Designing a minibinder against the Pseudonocardiales mini-circle protein

The target is the mini-circle protein from Pseudonocardiales, possibly a single domain of it, and the binder is a helical miniprotein of 80 residues. None of these binders has been made or assayed, so every structure and every effect on binding is a computed prediction.

Target sequence: MTAEKARILAVLETQRQGLRQALDGLDHADAVTRPTVSALSLGGIVAHVTYAEQMWIDFVVTGEKVDDMDRYAASFVVGPGETVAGLLERYAATARRTEEVVAALPDLEVTHPLPDAPWYPEREFSARQVLLHLVAETSRHAGHADILRETLEVGRSADAVR

Starting binder: MKKSLKEIFADAFFYVVDNGQISGPDPDKLEEAKEKFEKYAEENPDEEEDSEDPEEKREYRLRELSGKALEIIREYFGIK

The site includes the target's helical Met69 and Tyr72, an adjacent loop carrying Lys65, Asp67 and Asp68, and another carrying Pro118, Trp119 and Tyr120. The binder's first helix lies across Met69 and Tyr72, the loop after it reaches the target's Leu40, Phe76 and Arg140, and its third helix meets Pro118 and Trp119. Each trial makes two replacements in the binder and is compared with the incumbent, the best design so far.

Trial 1, F13Y with S66D, is predicted to diminish binding. In the binder's first helix, Tyr13 touches the target's Met69 and Tyr72 just as Phe13 does. In the third, Asp66 gives up serine's contact with the target's Pro118 and Trp119. A charge may suit those nonpolar rings poorly, though the added hydroxyl could also be at fault. The starting design remains the incumbent.

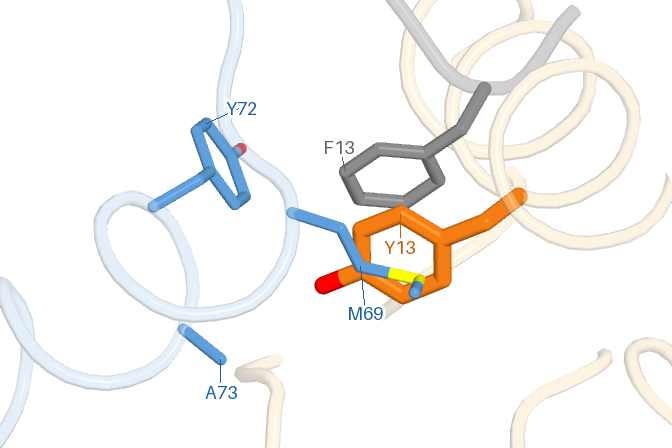
F13Y beside target Met69, Tyr72 and Ala73, with the old side chain gray, the new one orange and target residues blue. Only one of the repeated predictions is pictured each time, with dashes for its possible hydrogen bonds; the description keeps to bonds found in a majority of the models.

Trial 2 makes G24H and L62W, and predicted affinity rises. In the binder's loop, Gly24 only grazes the target's Leu40, whereas histidine rests against it, and neighboring Pro25 lets go of Leu40 and Ala39. In the third helix, Leu62 hardly reaches the target, but tryptophan lies along its Asp116, Ala117 and Pro118. Both rings plausibly fill underused space, and their contributions cannot be separated. Both are carried forward.

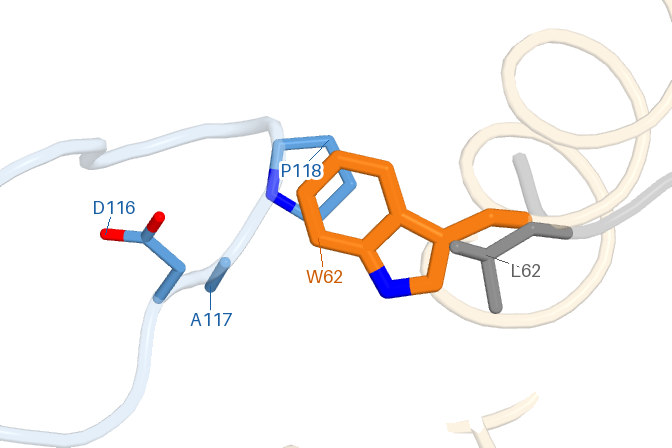
L62W with target Asp116, Ala117 and Pro118.

In trial 3, Y15L and R63A leave predicted binding about the same. The binder's Tyr15 spans the target's Trp119, Tyr120 and Arg123, while leucine retains only Arg123. Ala63, in the third helix, still touches the target's Pro118. Neither large side chain seems essential, although a new salt bridge from binder Lys3 to target Asp116 may offset a loss. The incumbent stays.

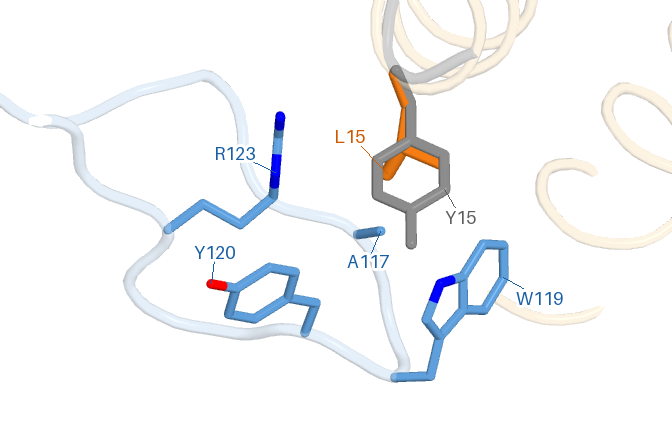
Y15L with target Ala117, Trp119, Tyr120 and Arg123.

Trial 4, S23G with E38A, scores level with the incumbent. The binder loop trades Ser23's hydrogen bond to target Arg140 for a backbone bond to target His141, perhaps an even exchange. Position 38, in the second helix, has no lasting contact with the target in either form. Neither replacement is kept.

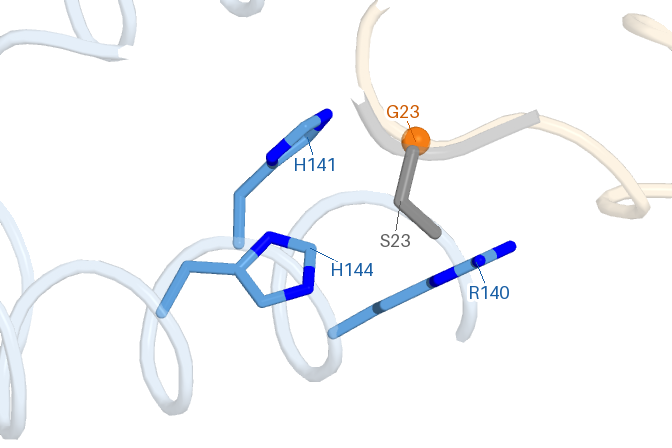
S23G with target Arg140, His141 and His144.

Trial 5 pairs D26E with L30Y and is inferior by the score. Glu26 in the binder's loop newly reaches target Ala39. Tyr30, in the second helix, keeps leucine's contact with target Met69, adds Ala73 and hydrogen-bonds to Asp70. Meanwhile the binder's Phe9, Phe13 and Phe14 lose touch with the target's Met69, Tyr72 and Asp67, respectively. The new contacts may come at the cost of the first helix's fit, and the pair is dropped.

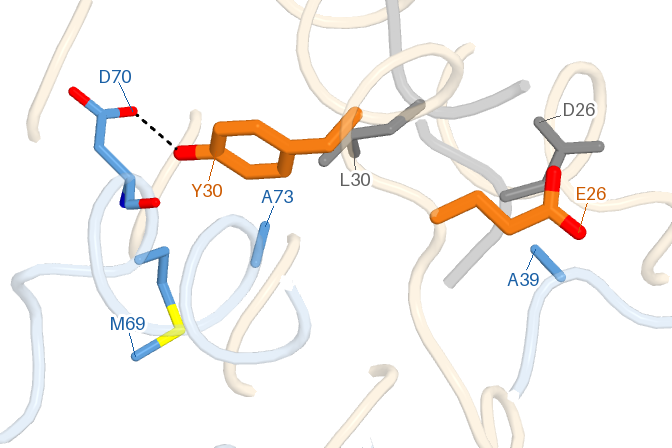
L30Y and D26E with target Ala39, Met69, Asp70 and Ala73.

In trial 6, A10S and V16L are predicted to boost binding. Both lie in the first helix, where Ser10 touches target Met69 as alanine does, and position 16 stays clear of the target. Farther along, binder Ser23 settles against target Arg140 and gains a backbone hydrogen bond to His141. Leucine favors helices more than valine and might steady the binder, but the local contacts do not explain the gain. This becomes the incumbent.

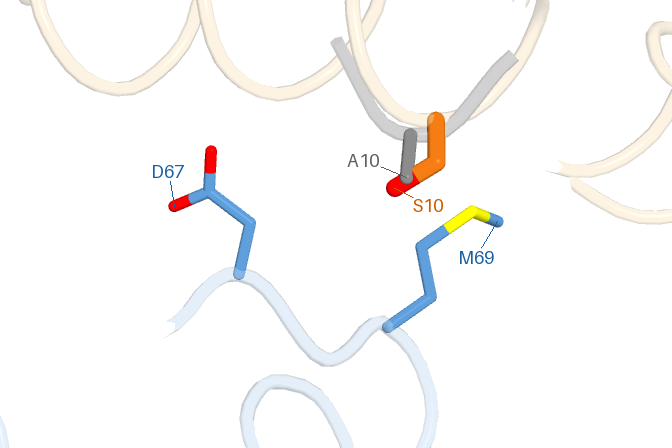
A10S with target Asp67 and Met69.

Trial 7 introduces F14R and H24K, and predicted affinity falls sharply. In the incumbent, Phe14 nestles among the target's Asp67, Asp68, Met69 and Tyr72, while His24 lies against its Leu40 and Phe76. The variant cannot be placed reliably on the target, so its contacts are unknown. Flexible, charged chains are presumably poor substitutes for one or both rings. The incumbent stands.

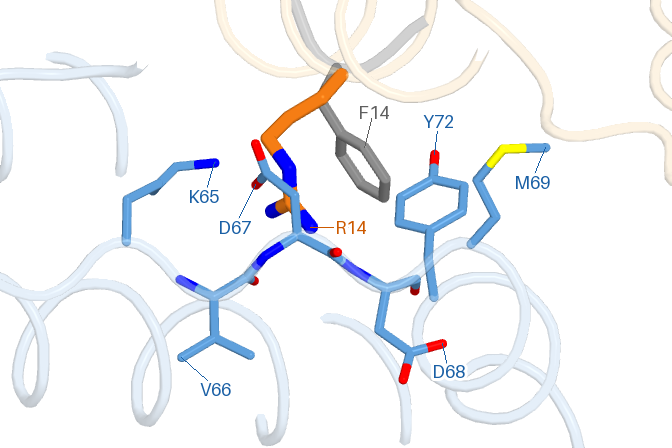
F14R, with the variant laid onto the earlier design's pose, near target Lys65, Asp67, Asp68, Met69 and Tyr72.

Trial 8, D18L with L70M, lowers predicted affinity. The binder's Asp18 touches target Trp56, forms a salt bridge with Lys65 and makes a backbone hydrogen bond to His133, though it sits near the like-charged Asp67. Leucine swaps the polar bonds for contact with Trp56, Phe125 and His133. Binder Met70, in the third helix, keeps leucine's contact with target Trp119. The binder's Tyr15 and Asn19 both lose target Arg123, suggesting that Leu18 may disturb its neighbors. Neither replacement is retained.

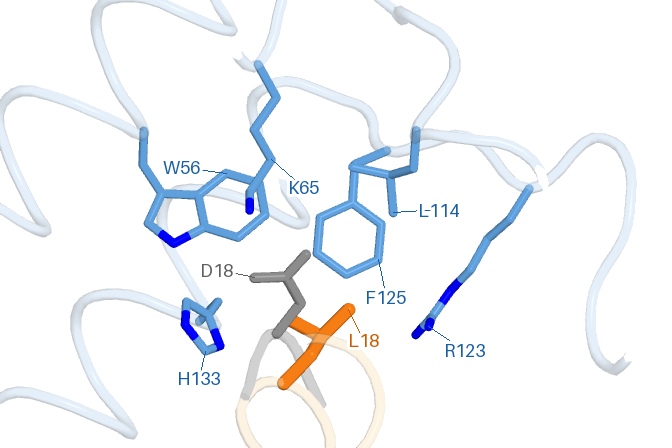
D18L with target Trp56, Lys65, Leu114, Arg123, Phe125 and His133.

With K3R and F9Y, trial 9 shows no clear change in predicted binding. Near the binder's N-terminus, Lys3 only brushes target Asp116, and arginine finds no stable partner. Tyr9 meets target Met69 as Phe9 does, so this position appears to have room for a hydroxyl. The incumbent is unchanged.

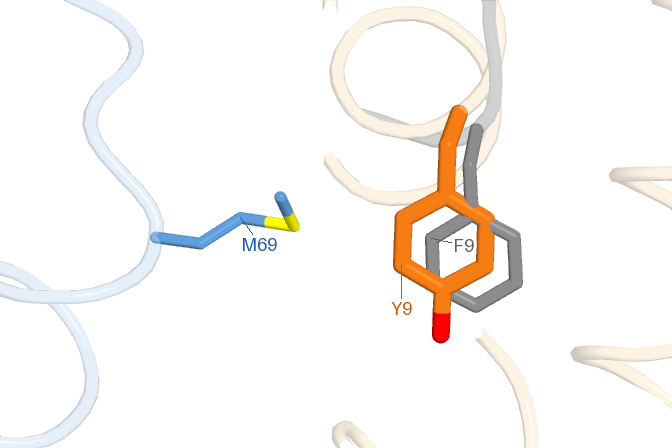
F9Y with target Met69.

Trial 10 combines S4T and P25V and is superior by the score. Binder position 4 is away from the interface either way. In the loop, Pro25 touches the target's Tyr72 and Phe76, and valine only Tyr72. Removing proline's backbone constraint might let the loop sit more comfortably, but the contacts themselves show no reason for the improvement. Both replacements join the incumbent.

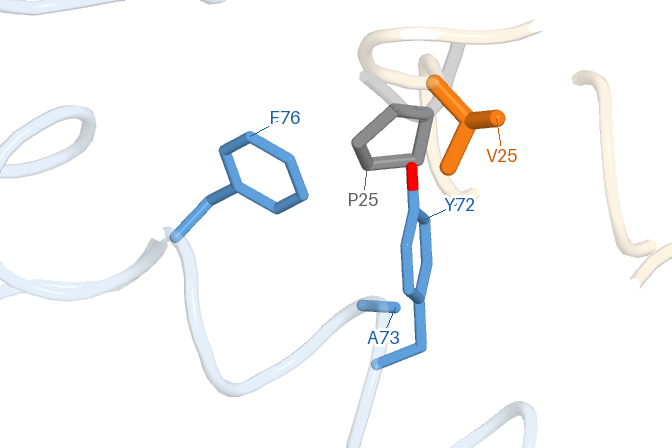
P25V with target Tyr72, Ala73 and Phe76.

Trial 11, F13Y with V17I, is predicted to diminish binding greatly. Binder Tyr13 keeps target Met69 but loses Tyr72, which Ile17 touches as valine does. Binder Val25 shifts from Tyr72 to Phe76, His24 leaves Phe76, and Asn19 loses its hydrogen bond to target Arg123. Enlarging two residues a helical turn apart may crowd Tyr72 and displace the loop. The pair is discarded.

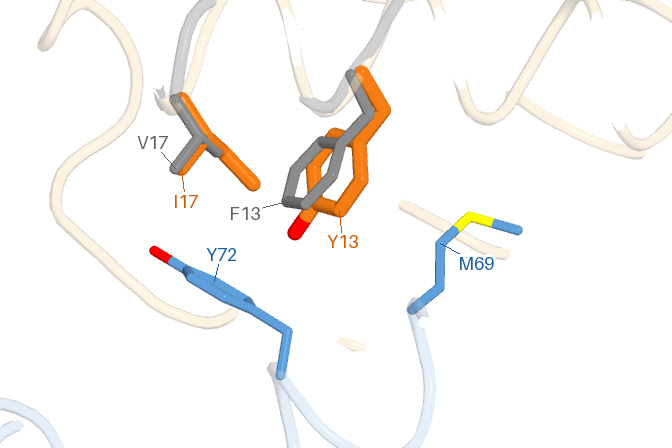
F13Y and V17I with target Met69 and Tyr72.

Predicted affinity falls in trial 12, which makes F13W and H24I. Binder Trp13 still contacts the target's Met69 and Tyr72. Ile24 keeps target Leu40 and reaches His144, but lacks histidine's contact with Phe76 and its hydrogen bond to Ser38. Either the bulkier ring at 13 or the loss of a polar ring at 24 could be responsible. The incumbent holds.

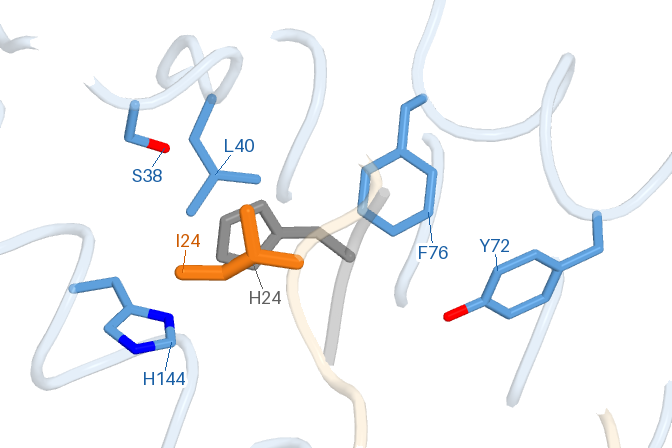
H24I with target Ser38, Leu40, Tyr72, Phe76 and His144.

Trial 13, F14R with D18E, is far inferior by the score. Binder Arg14 forms a salt bridge with target Asp67, but it approaches the positive Lys65 and abandons phenylalanine's contacts with Met69 and Tyr72. Glu18 preserves the Lys65 salt bridge while losing target Trp56, and binder Phe13 comes off Met69. An ion pair apparently does not repay the lost nonpolar contact. Neither replacement is kept.

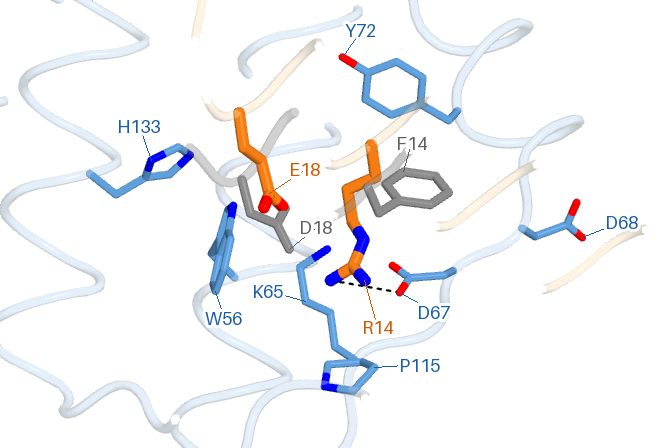
F14R and D18E with target Trp56, Lys65, Asp67, Asp68, Tyr72 and His133.

In trial 14, F14Y and G67I are predicted to diminish binding. Binder Tyr14 keeps phenylalanine's neighbors and adds a hydrogen bond to the backbone of target Asp68. Position 67, in the third helix, only skims target Trp119 before and after. The binder's Tyr15 leaves target Tyr120, and Asn19 loses its bond to Arg123, which now pairs with binder Asp18. Either replacement might be shifting the first helix, and the incumbent stays.

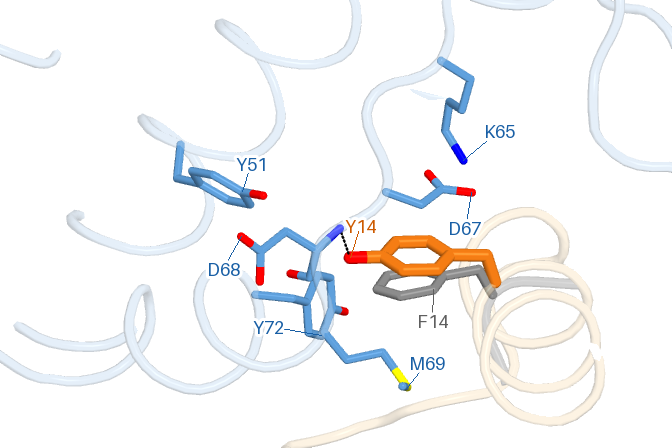
F14Y with target Tyr51, Lys65, Asp67, Asp68, Met69 and Tyr72.

Trial 15 makes F9A and F14Y, and predicted affinity drops steeply. No trustworthy bound arrangement emerges. Since Tyr14 still docks in trial 14, suspicion falls on removing the binder's Phe9, which covers target Met69 and may also support the fold, though this pair does not isolate it. Both are dropped.

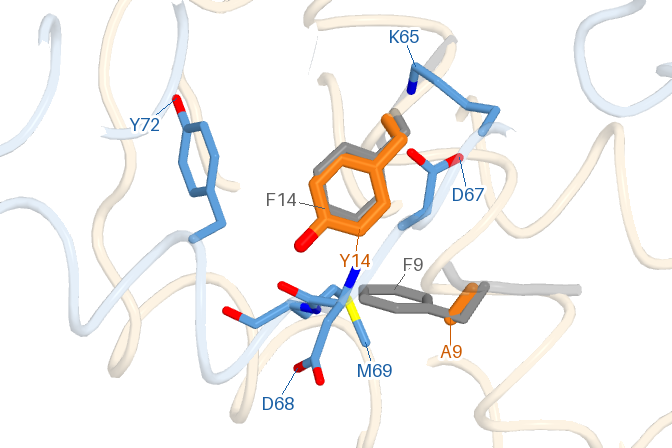
F14Y and F9A, with the variant laid onto the earlier design's pose, near target Lys65, Asp67, Asp68, Met69 and Tyr72.

Trial 16, D18A with L70E, leaves predicted affinity essentially unchanged. Binder Ala18 touches the target's Trp56, Leu114 and Phe125 and keeps the backbone bond to His133. Target Lys65 now pairs with binder Asp11, and Glu70 still lies against target Trp119. The salt bridge from position 18 thus looks replaceable, and small size may explain why this variant fares better than the one with leucine. The incumbent is retained.

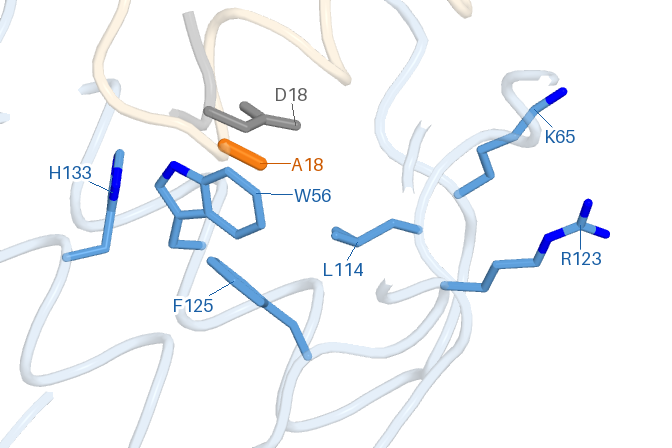
D18A with target Trp56, Lys65, Leu114, Arg123, Phe125 and His133.

In trial 17, F14M and L70I roughly tie with the incumbent by the score. Binder Met14 loses target Asp67 but holds Asp68, Met69 and Tyr72, and Ile70 stays on Trp119. Binder Lys6 also gains a salt bridge to target Asp70. Position 14 seems to need nonpolar bulk more than an aromatic ring. Neither replacement is adopted.

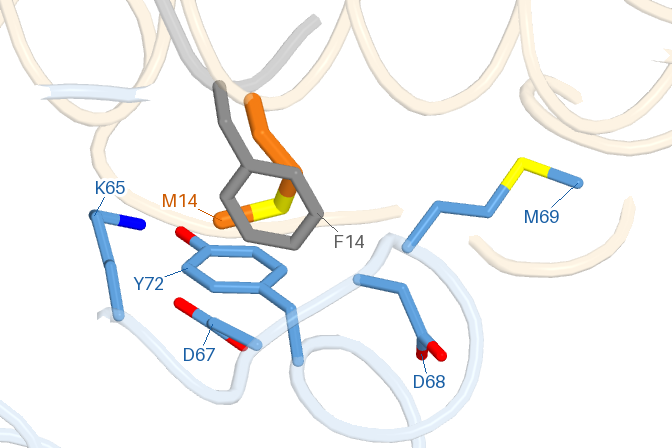
F14M with target Lys65, Asp67, Asp68, Met69 and Tyr72.

Trial 18, F14H with D18Q, brings a large fall in predicted affinity. Binder His14 touches the target's Asp67 and Tyr72 but no longer Asp68 or Met69. Gln18 keeps Trp56 while losing the bonds to Lys65 and His133, and binder Tyr15 and Asn19 release target Arg123. A smaller, polar ring probably covers Met69 poorly, though glutamine may share the blame. The incumbent stands.

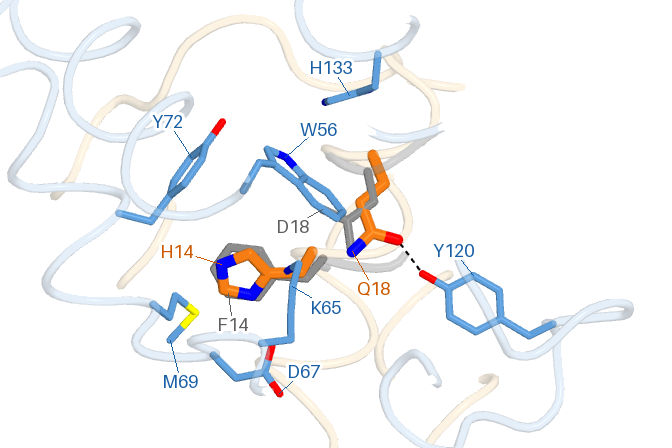
F14H and D18Q with target Trp56, Lys65, Asp67, Met69, Tyr72 and His133.

The best design overall comes from trial 10 and carries S4T, A10S, V16L, G24H, P25V and L62W. It is far superior to the start by the score, and its interface is predicted with confidence.

Final binder: MKKTLKEIFSDAFFYLVDNGQISHVDPDKLEEAKEKFEKYAEENPDEEEDSEDPEEKREYRWRELSGKALEIIREYFGIK

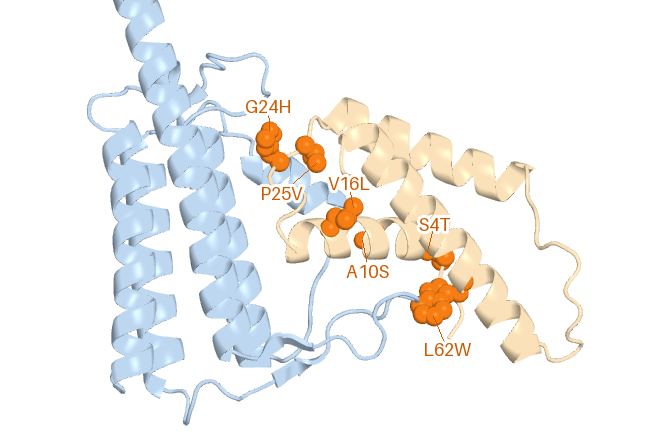
The whole final complex, with the target pale blue, the binder pale orange and side chains that differ from the start as orange spheres.

The predictions favor a nonpolar face on the binder's first helix over the target's Met69 and Tyr72. That means an aromatic ring at 9, phenylalanine at 13, phenylalanine or methionine at 14, and valine at 17. Every variant with a larger residue at 13, or with arginine, histidine or tyrosine at 14, is predicted to bind less well, though each also carries a second replacement. At binder position 18, aspartate or alanine fares better than longer side chains. The hydrogen bond from binder Asn19 to target Arg123 is worth watching, since its loss repeatedly accompanies lower predicted affinity.

Beyond that helix, the predictions favor the binder's His24 against target Ser38, Leu40 and Phe76, Val25 beside Tyr72, and Trp62 along Asp116 to Pro118. Binder Ser66 is best left uncharged next to target Pro118 and Trp119, while positions 15, 23, 63 and 70 appear more forgiving. Above all, the predictions argue against adding hydrogen bonds or salt bridges at the expense of the first helix's close fit on the target's Met69 and Tyr72.